# Tuning a minibinder against CheE

The target is the chemotaxis protein CheE from Brevundimonas, possibly a single domain of it, and the binder is a 73-residue miniprotein. All structures and binding effects described here are computed predictions, not measurements.

Target sequence: MSVITWVRRKSRLASLISAPGGISVGAALKAADANLAPMRQEAMAVINDRLNTLSTIRSEDGPTDARVDRVYQASSTILDAASPFDLAHVSRAAHNLCEIADSHQYGRPFDWRVVDVHVRAMSLLMSLPTDDTAARDQVLQGLYQLAHKKGIAQKA

Starting design: SEEEEEFDKEIAEILKSFDDKGLTFDEVKTLIREAYRKYNLDPEDAEDFIEQFEGISEDDLRKVMNFYAYLLS

Here is the predicted structure of the unmutated complex.
């Protein structure tokens, strides 16, 4: 890292502020926080779009195996979009659906209720306050335990 | 089994009634305990199930219980 880069890192922090020049350090910190909010909104929009996709895959034309592959692809996108933010519970739910879709044996029936349960769980996790950790934990626990125990997930 | 399915549906109806009938959490707990007794299930399992909902805010608890009612239905 050059001396010029080092000096500009201090100035660059101040210049990364979206407001026109001359703003305080307090305004710079507030502006940095404001930039994270749009990125989080974009991630949530991607997640919601893929949740809508998951809700309709069952009724699409085509063989079951191809539609299960589409479940994997949509769930993987949700997992990735949710990973960098305070959406870890959504990312874990998406990961579980990825594993279920990946475990599907071609030519075998697929239990589509598994997808409906995960969509409802992720939608709920998106709507819960971030500071209600107990509620989010319980949704995730219910998703794993009750879905599997009630035979919602298909066996190979 | 048919009996297990009936139990699950009865629990689902109790959980849904928290929102639908405006029951208190204490009333819901009482109904859950009665359902476990009705089906000759271990009362400690009823307490373990109830414990899962402790500490959740009332507004969020409605949503979580509706989700569990869906899972059990």
């Amino acid at each position: 890292m050059s001396v010029i880069t080092w000096v500009r890192r201090k100035s660059r922090l101040a210049s990364l502020i979206s407001a026109p020049g001359g703003i305080s350090v307090g305004a710079a910190l507030k502006a940095a926080d404001a930039n994270l909010a749009p990125m989080r909104q974009e991630a949530m929009a991607v997640i919601n779009d893929r949740l809508n996709t998951l809700s309709t895959i069952r009724s699409e034309d085509g063989p079951t195996d191809a539609r299960v592959d589409r479940v994997y692809q949509a769930s993987s996108t949700i997992l990735d979009a949710a990973s960098p933010f305070d959406l870890a519970h959504v990312s874990r739910a998406a990961h579980n659906l990825c594993e279920i879709a990946d475990s599907h044996q071609y030519g075998r029936p697929f239990d589509w209720r598994v997808v409906d349960v995960h969509v409802r769980a992720m939608s709920l996790l998106m709507s819960l306050p971030t500071d209600d950790t107990a509620a989010r934990d319980q949704v995730l626990q219910g998703l794993y335990q009750l879905a599997h125990k009630k035979g919602i997930a298909q066996k190979a | 089994s048919e009996e297990e399915e009936e139990f699950d549906k009865e629990i689902a109806e109790i959980l849904k009634s928290f929102d639908d009938k405006g029951l208190t959490f204490d009333e819901v707990k009482t109904l859950i305990r009665e359902a476990y007794r009705k089906y000759n299930l271990d009362p400690e399992d009823a307490e373990d199930f109830i414990e899962q909902f402790e500490g959740i805010s009332e507004d969020d608890l409605r949503k979580v219980m509706n989700f569990y009612a869906y899972l059990l239905s």

The binder rests its fourth helix against a mostly helical surface running from R113 to L146 of the target. Binder residues K63, V64, F67, Y68, Y70 and L71 line this face, with F67 among largely nonpolar target side chains. At the start of the helix, D60 meets the target loop carrying L128, P129 and D132. The binder's Q52, in helix 3, and I56 and S57, in the following loop, complete the interface.

Each mutant is built from and compared with the parent, the best design up to that point. Replacements are always in the binder.

## D60R

The binder's D60 lies against target residues L128, P129 and D132, uncomfortably near the like charge of D132. Arginine reverses the charge. The mutant ranks lower and is set aside. R60 does form a salt bridge with D132 and also reaches the target's A135, so the contacts do not explain the loss. Charge pairing alone is an unreliable guide here.

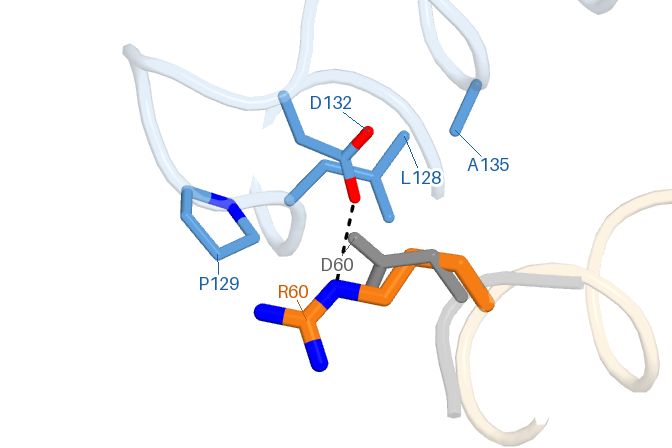
D60R beside target residues L128, P129, D132 and A135, with the old side chain gray, the new one orange and the target's residues blue. These views use one predicted model apiece and draw its polar contacts as dashes; the text goes by what most predictions agree on, which may be fewer bonds.

## F67Y

The binder's F67 sits in a pocket formed by the target's R120, A121, L124, V139 and L143. Tyrosine adds a hydroxyl to the tip of the ring. This mutant ranks far lower, and the parent stays. No reliable binding arrangement emerges. The pocket probably offers neither room nor a hydrogen-bond partner for the hydroxyl, which would be costly to strip of water.

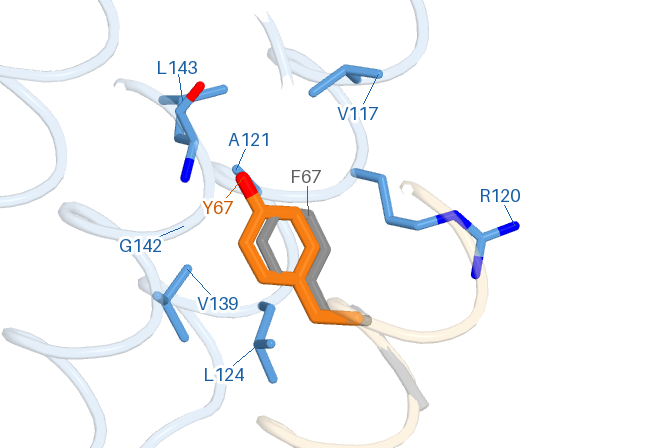
F67Y overlaid on the parent's pose, among target residues including A121, L124, V139 and L143.

## Q52K

In helix 3, the binder's Q52 touches the target's Q138 and hydrogen-bonds to it. Lysine is longer and positively charged. The modelled interface improves, making this the new parent.

K52 still touches Q138 but bonds to the target's Q145 instead. Elsewhere, the backbone of binder L71 gains a hydrogen bond to target R113, while binder V64 loses its contact with Q138 and Y68 loses a bond to it. The benefit may come from this wider resettling as much as from the lysine.

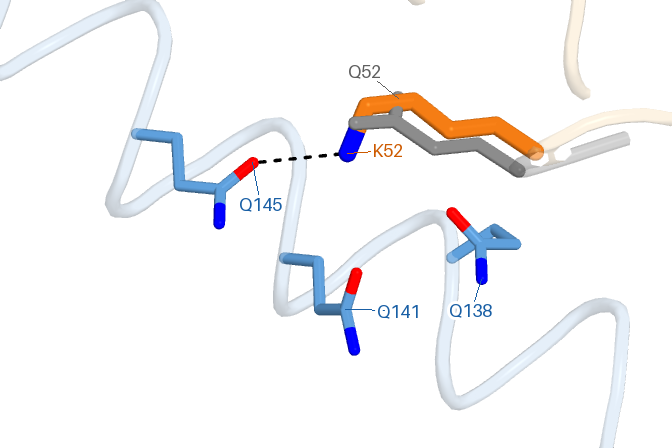
Q52K with target residues Q138, Q141 and Q145.

## K63R + F67Y

The binder's K63 leans on the target's L124, at the rim of the pocket holding F67. Here it becomes arginine, and F67 becomes tyrosine. The pair ranks far below the parent and is dropped. The binder cannot be placed with confidence. Since F67Y did the same alone, it is the likely cause, and the effect of K63R remains unknown.

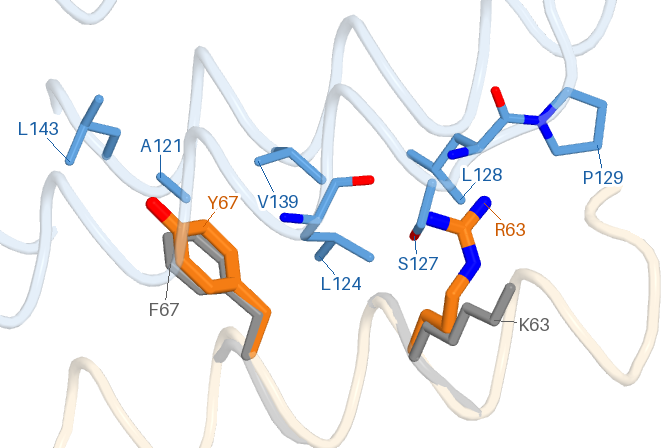
K63R + F67Y overlaid on the parent's pose, near target residues including A121, L124, L128 and V139.

## K52S

The binder's K52, which touches target Q138 and bonds to Q145, is shortened to serine. This mutant ranks higher and takes over as parent.

S52 hydrogen-bonds to Q138. Binder residues F53 and V64 now touch that glutamine too, and Y68 recovers its bond to it. These gains come despite the loss of a salt bridge from binder D8 to target K149 and of F67's contact with target L143. Serine may let its neighbors close around Q138.

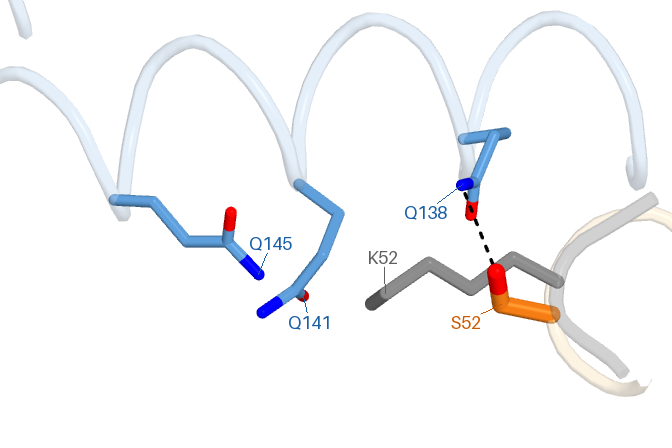
K52S with target residues Q138, Q141 and Q145.

## F67Y with S52 in place

In this parent, the binder's F67 contacts target residues V117, R120, A121, L124 and V139. It is again replaced by tyrosine. The mutant ranks much lower, so F67 remains. Once more there is no trustworthy model of the complex, which suggests that the hydroxyl is a problem regardless of the residue at position 52.

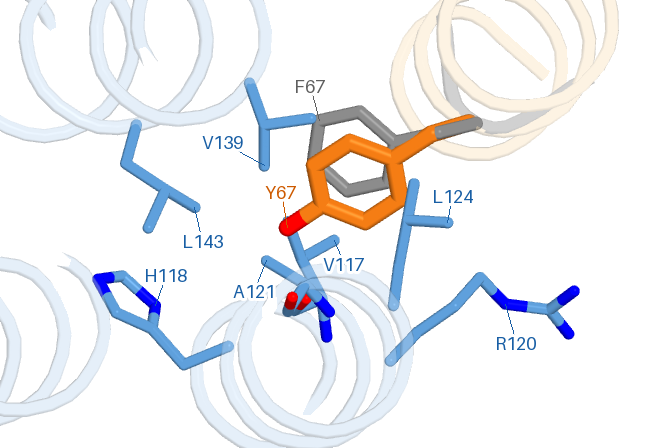
F67Y overlaid on the parent's pose, with target residues including V117, R120, A121, L124 and V139.

## Y70I

The binder's Y70 rests against the target's V117 and R120, and its backbone bonds to R113. Isoleucine puts a branched aliphatic group in place of the ring. The ranking holds about level, and the parent is kept. I70 retains only the R120 contact, and binder S73 also loses a hydrogen bond to R113. Neither the ring nor these bonds appear essential.

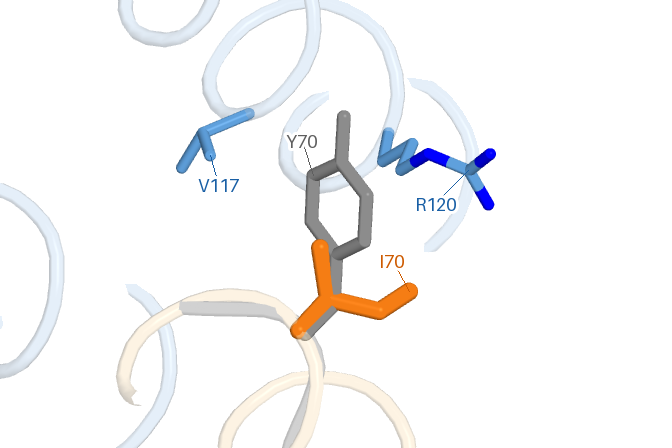
Y70I near target residues V117 and R120, with the parent overlaid on the mutant's pose.

## S52N

The binder's S52, hydrogen-bonded to target Q138, becomes the somewhat larger asparagine. The modelled interface deteriorates sharply, and serine stays. N52 touches Q138 without bonding to it. Binder F53 and V64 lose their contacts with Q138, and S73 loses its bond to target R113. The amide may disturb the fit around Q138, although size alone is a poor explanation, given that lysine was accepted here.

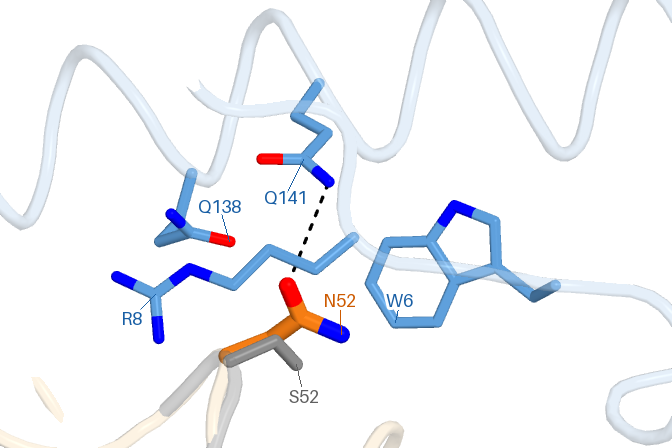
S52N near target residues Q138, Q141, W6 and R8, with the parent overlaid on the mutant's pose.

## F67L

Leucine replaces the binder's F67, keeping a hydrophobic group among the target's V117, R120, A121, L124 and V139. The result ranks far lower and is discarded.

L67 reaches R120, A121 and V139 but misses V117 and L124. Binder D8 regains its salt bridge to target K149 and Y70 bonds to target D116, while the S73 bond to R113 goes. Hydrophobicity is apparently not enough: the pocket seems to need the breadth of a flat ring.

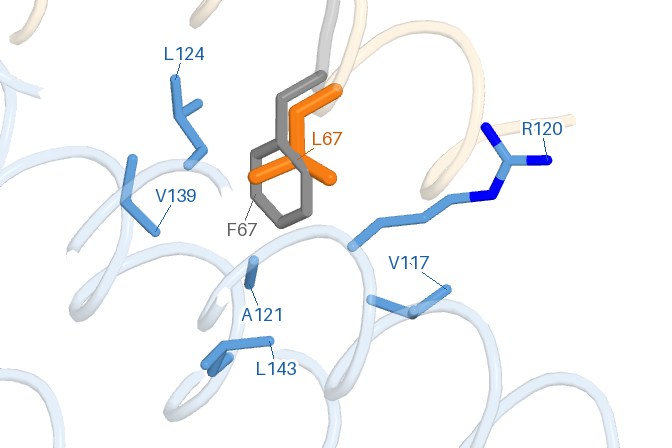
F67L among target residues V117, R120, A121, L124, V139 and L143.

## Y68S

The binder's Y68 covers the target's Q138 and G142, hydrogen-bonding to the backbone of both and to the Q138 side chain. Serine keeps a hydroxyl but removes the ring. This mutant ranks lower, leaving the parent in place.

S68 only grazes Q138. The D8–K149 salt bridge between binder and target returns, and the S73–R113 bond is lost. Glycine leaves an open patch on a helix, and serine is probably too short to cover it.

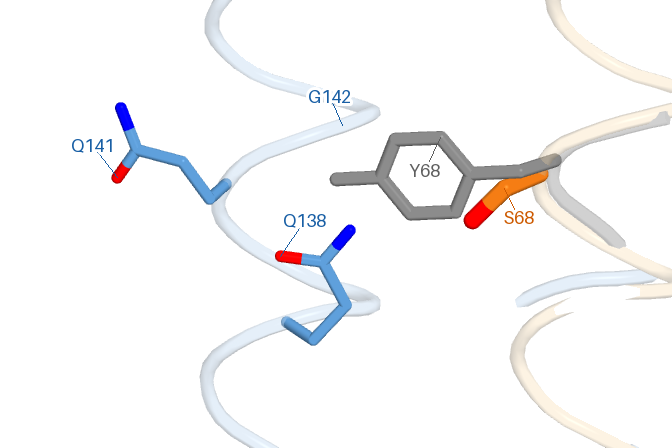
Y68S with target residues Q138, Q141 and G142.

## F67S

Serine now replaces the binder's F67, removing the ring that spans the target pocket from V117 to V139. The mutant falls far below the parent and is not kept. The prediction offers no dependable placement for it. A small polar side chain would presumably leave the pocket empty, consistent with the result for leucine.

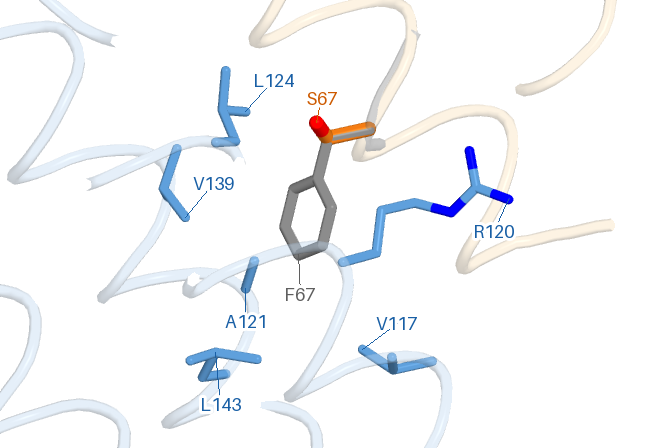
F67S overlaid on the parent's pose, with target residues V117, R120, A121, L124, V139 and L143.

## Y68H

Histidine puts a smaller, more polar ring in place of the binder's Y68, which lies over target Q138 and G142. The modelled interface deteriorates, and tyrosine is retained. H68 bonds to Q138 but gives up the backbone bonds and the close packing, while binder D8 pairs with target K149 again. Like serine, histidine seems to cover too little of the helix.

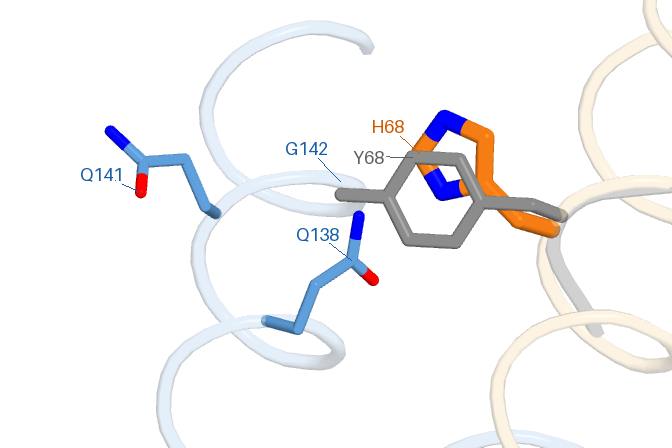
Y68H with target residues Q138, Q141 and G142.

## R62A + Y68W

The binder's R62, which has no consistent contact with the target, becomes alanine. Y68, over the target's Q138 and G142, becomes tryptophan. Together they rank higher, and both pass into the new parent.

W68 bonds to the Q138 backbone and lies across Q138, Q141 and G142, and binder V64 gains contact with target V139. A62 stays clear of the target. Broader coverage by the indole is a plausible reason, but alanine could also help by favoring the binder's helix, and neither replacement is tested alone.

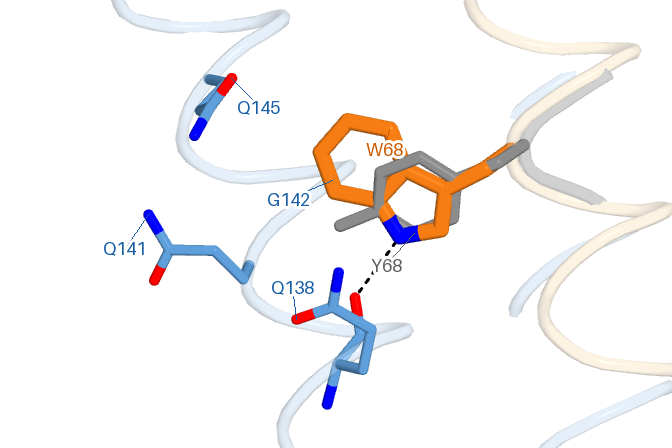
Y68W with target residues Q138, Q141, G142 and Q145.

## I56N + Y70R

The binder's loop residue I56 nestles against target A134, A135 and Q138, while Y70 lies by V117 and R120, with its backbone bonded to R113. They become asparagine and arginine, respectively. This combination ranks far lower and is abandoned.

No convincing bound model results. Asparagine may suit the alanine patch poorly, and arginine may be repelled by the target's R113 and R120. Either replacement, or both, could be responsible.

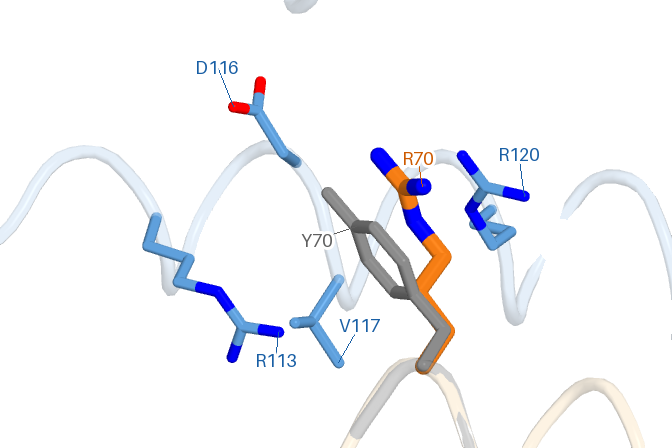
Y70R overlaid on the parent's pose, with target residues R113, D116, V117 and R120.

## L71P

Near the end of helix 4, the binder's L71 touches target G142 and L146 and bonds to R113 through its backbone. It is changed to proline. The modelled interface deteriorates markedly, so leucine stays.

The binder shifts, and P71 touches only the target's V117. F67 loses contact with V117 and V139, while W68 picks up V139 and trades its bond to the Q138 backbone for one to the side chain. Proline lacks a backbone NH and probably distorts the helix, besides removing leucine's reach.

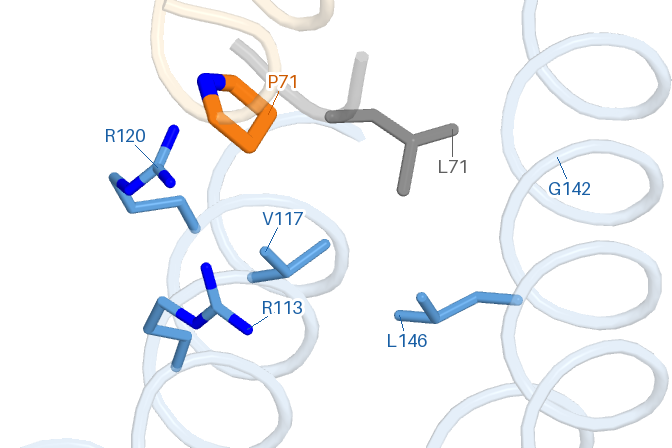
L71P with target residues R113, V117, R120, G142 and L146.

## S57K

The binder's S57 hydrogen-bonds to target D132 through both side chain and backbone. Lysine brings a positive charge to this acidic spot. The ranking is essentially unchanged, and the parent carries on. K57 keeps the backbone bond, touches D131 and D132, and forms a salt bridge with the target's D131. That bridge, probably exposed to water, may merely offset the lost serine bond.

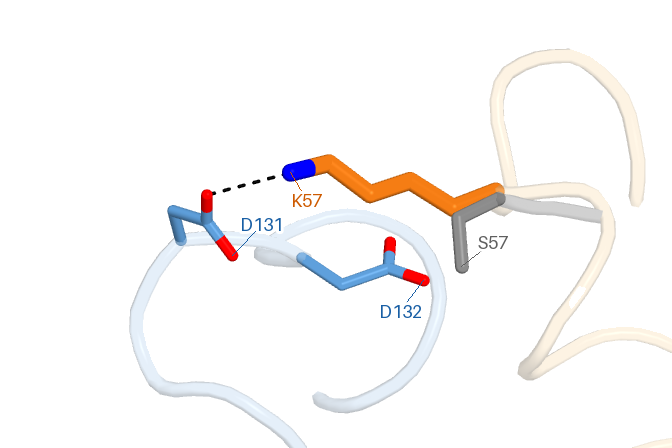
S57K with target residues D131 and D132.

## Y70F

Phenylalanine removes the hydroxyl from the binder's Y70, whose ring rests on target V117 and R120. Mutant and parent rank about equally, so tyrosine stays. F70 preserves those contacts and the backbone bond to R113, and also touches the target's D116. The hydroxyl appears dispensable, in keeping with the result for isoleucine.

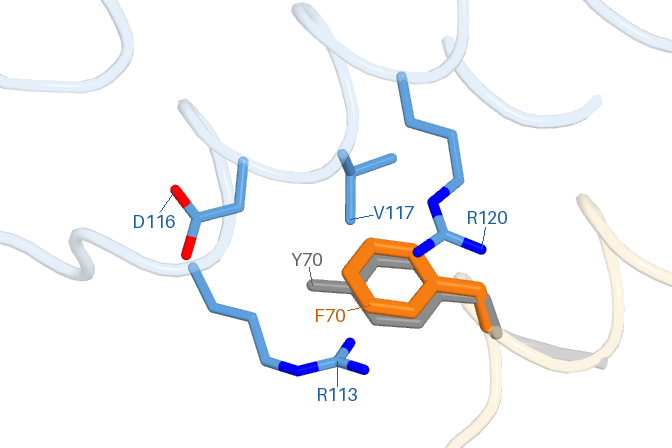
Y70F with target residues R113, D116, V117 and R120.

## S57H

Histidine replaces the binder's S57, the hydrogen-bond partner of target D132. It makes little difference to the ranking and is not adopted. H57 lies against the target's D131 and D132 and keeps the backbone bond to D132. Serine, lysine and histidine all share that bond, which may be why the side chain matters so little.

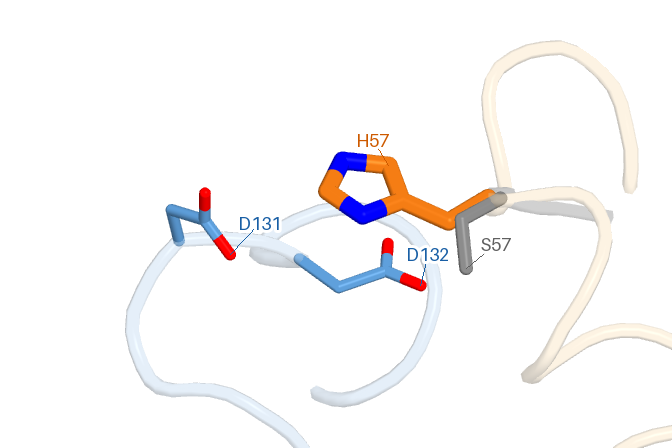
S57H near target residues D131 and D132, with the parent overlaid on the mutant's pose.

## S52D

Aspartate places a negative charge at the binder's position 52, where serine bonds to target Q138. The mutant ranks about level with the parent, which is retained. D52 only brushes the target's A134, Q138 and Q141, so the serine bond seems unnecessary in this parent. The contacts do not explain why aspartate is tolerated when the similarly sized asparagine, in an earlier parent, was not.

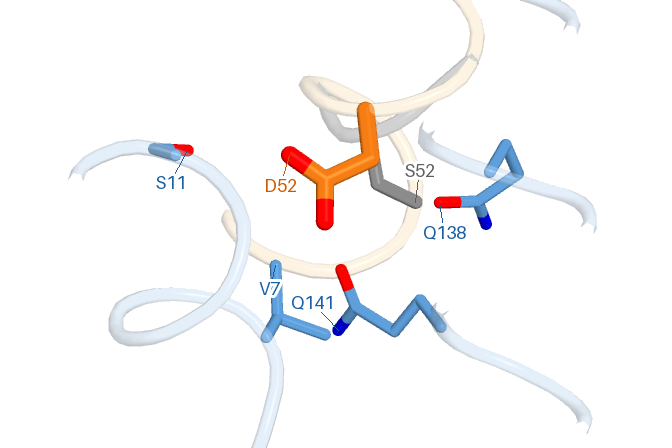
S52D near target residues Q138, Q141, V7 and S11, with the parent overlaid on the mutant's pose.

## The resulting design

The best design overall carries Q52S + R62A + Y68W, with serine reached by way of lysine. It ranks far higher than the starting design, and its interface is predicted with confidence.

Final design: SEEEEEFDKEIAEILKSFDDKGLTFDEVKTLIREAYRKYNLDPEDAEDFIESFEGISEDDLAKVMNFWAYLLS

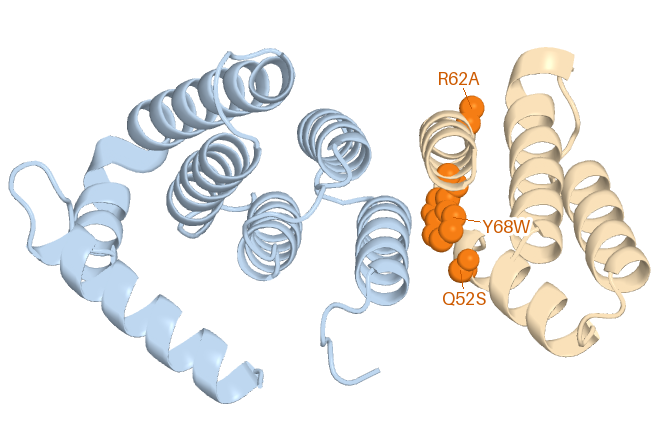
The whole final complex, with the target pale blue, the binder pale orange and the side chains that differ from the start as orange spheres.

## What CheE wants from a binder

The predictions favor a helix anchored by phenylalanine at binder position 67, among the target's V117, A121, L124 and V139. Tyrosine, leucine and serine all fare much worse there. Position 68 favors a large aromatic side chain over target Q138 and G142, rather than serine or histidine. Tryptophan appears in the best design, though it shares the credit with R62A. Leucine at 71 extends the nonpolar contact to target L146, and proline there is best avoided.

Binder residues F53, I56 and V64 surround the target's Q138, with serine or aspartate favored at nearby position 52 and asparagine disfavored. Keeping I56 nonpolar and position 70 uncharged is prudent, although that evidence comes from a double mutant.

The edges allow more freedom. Position 70 accepts tyrosine, phenylalanine or isoleucine, and position 57 accepts serine, lysine or histidine. New salt bridges to the target's acidic loop bring no predicted gain, and aspartate at 60 is preferred to arginine despite the neighboring D132. Overall, the predictions favor close nonpolar and aromatic fit over added charge pairs.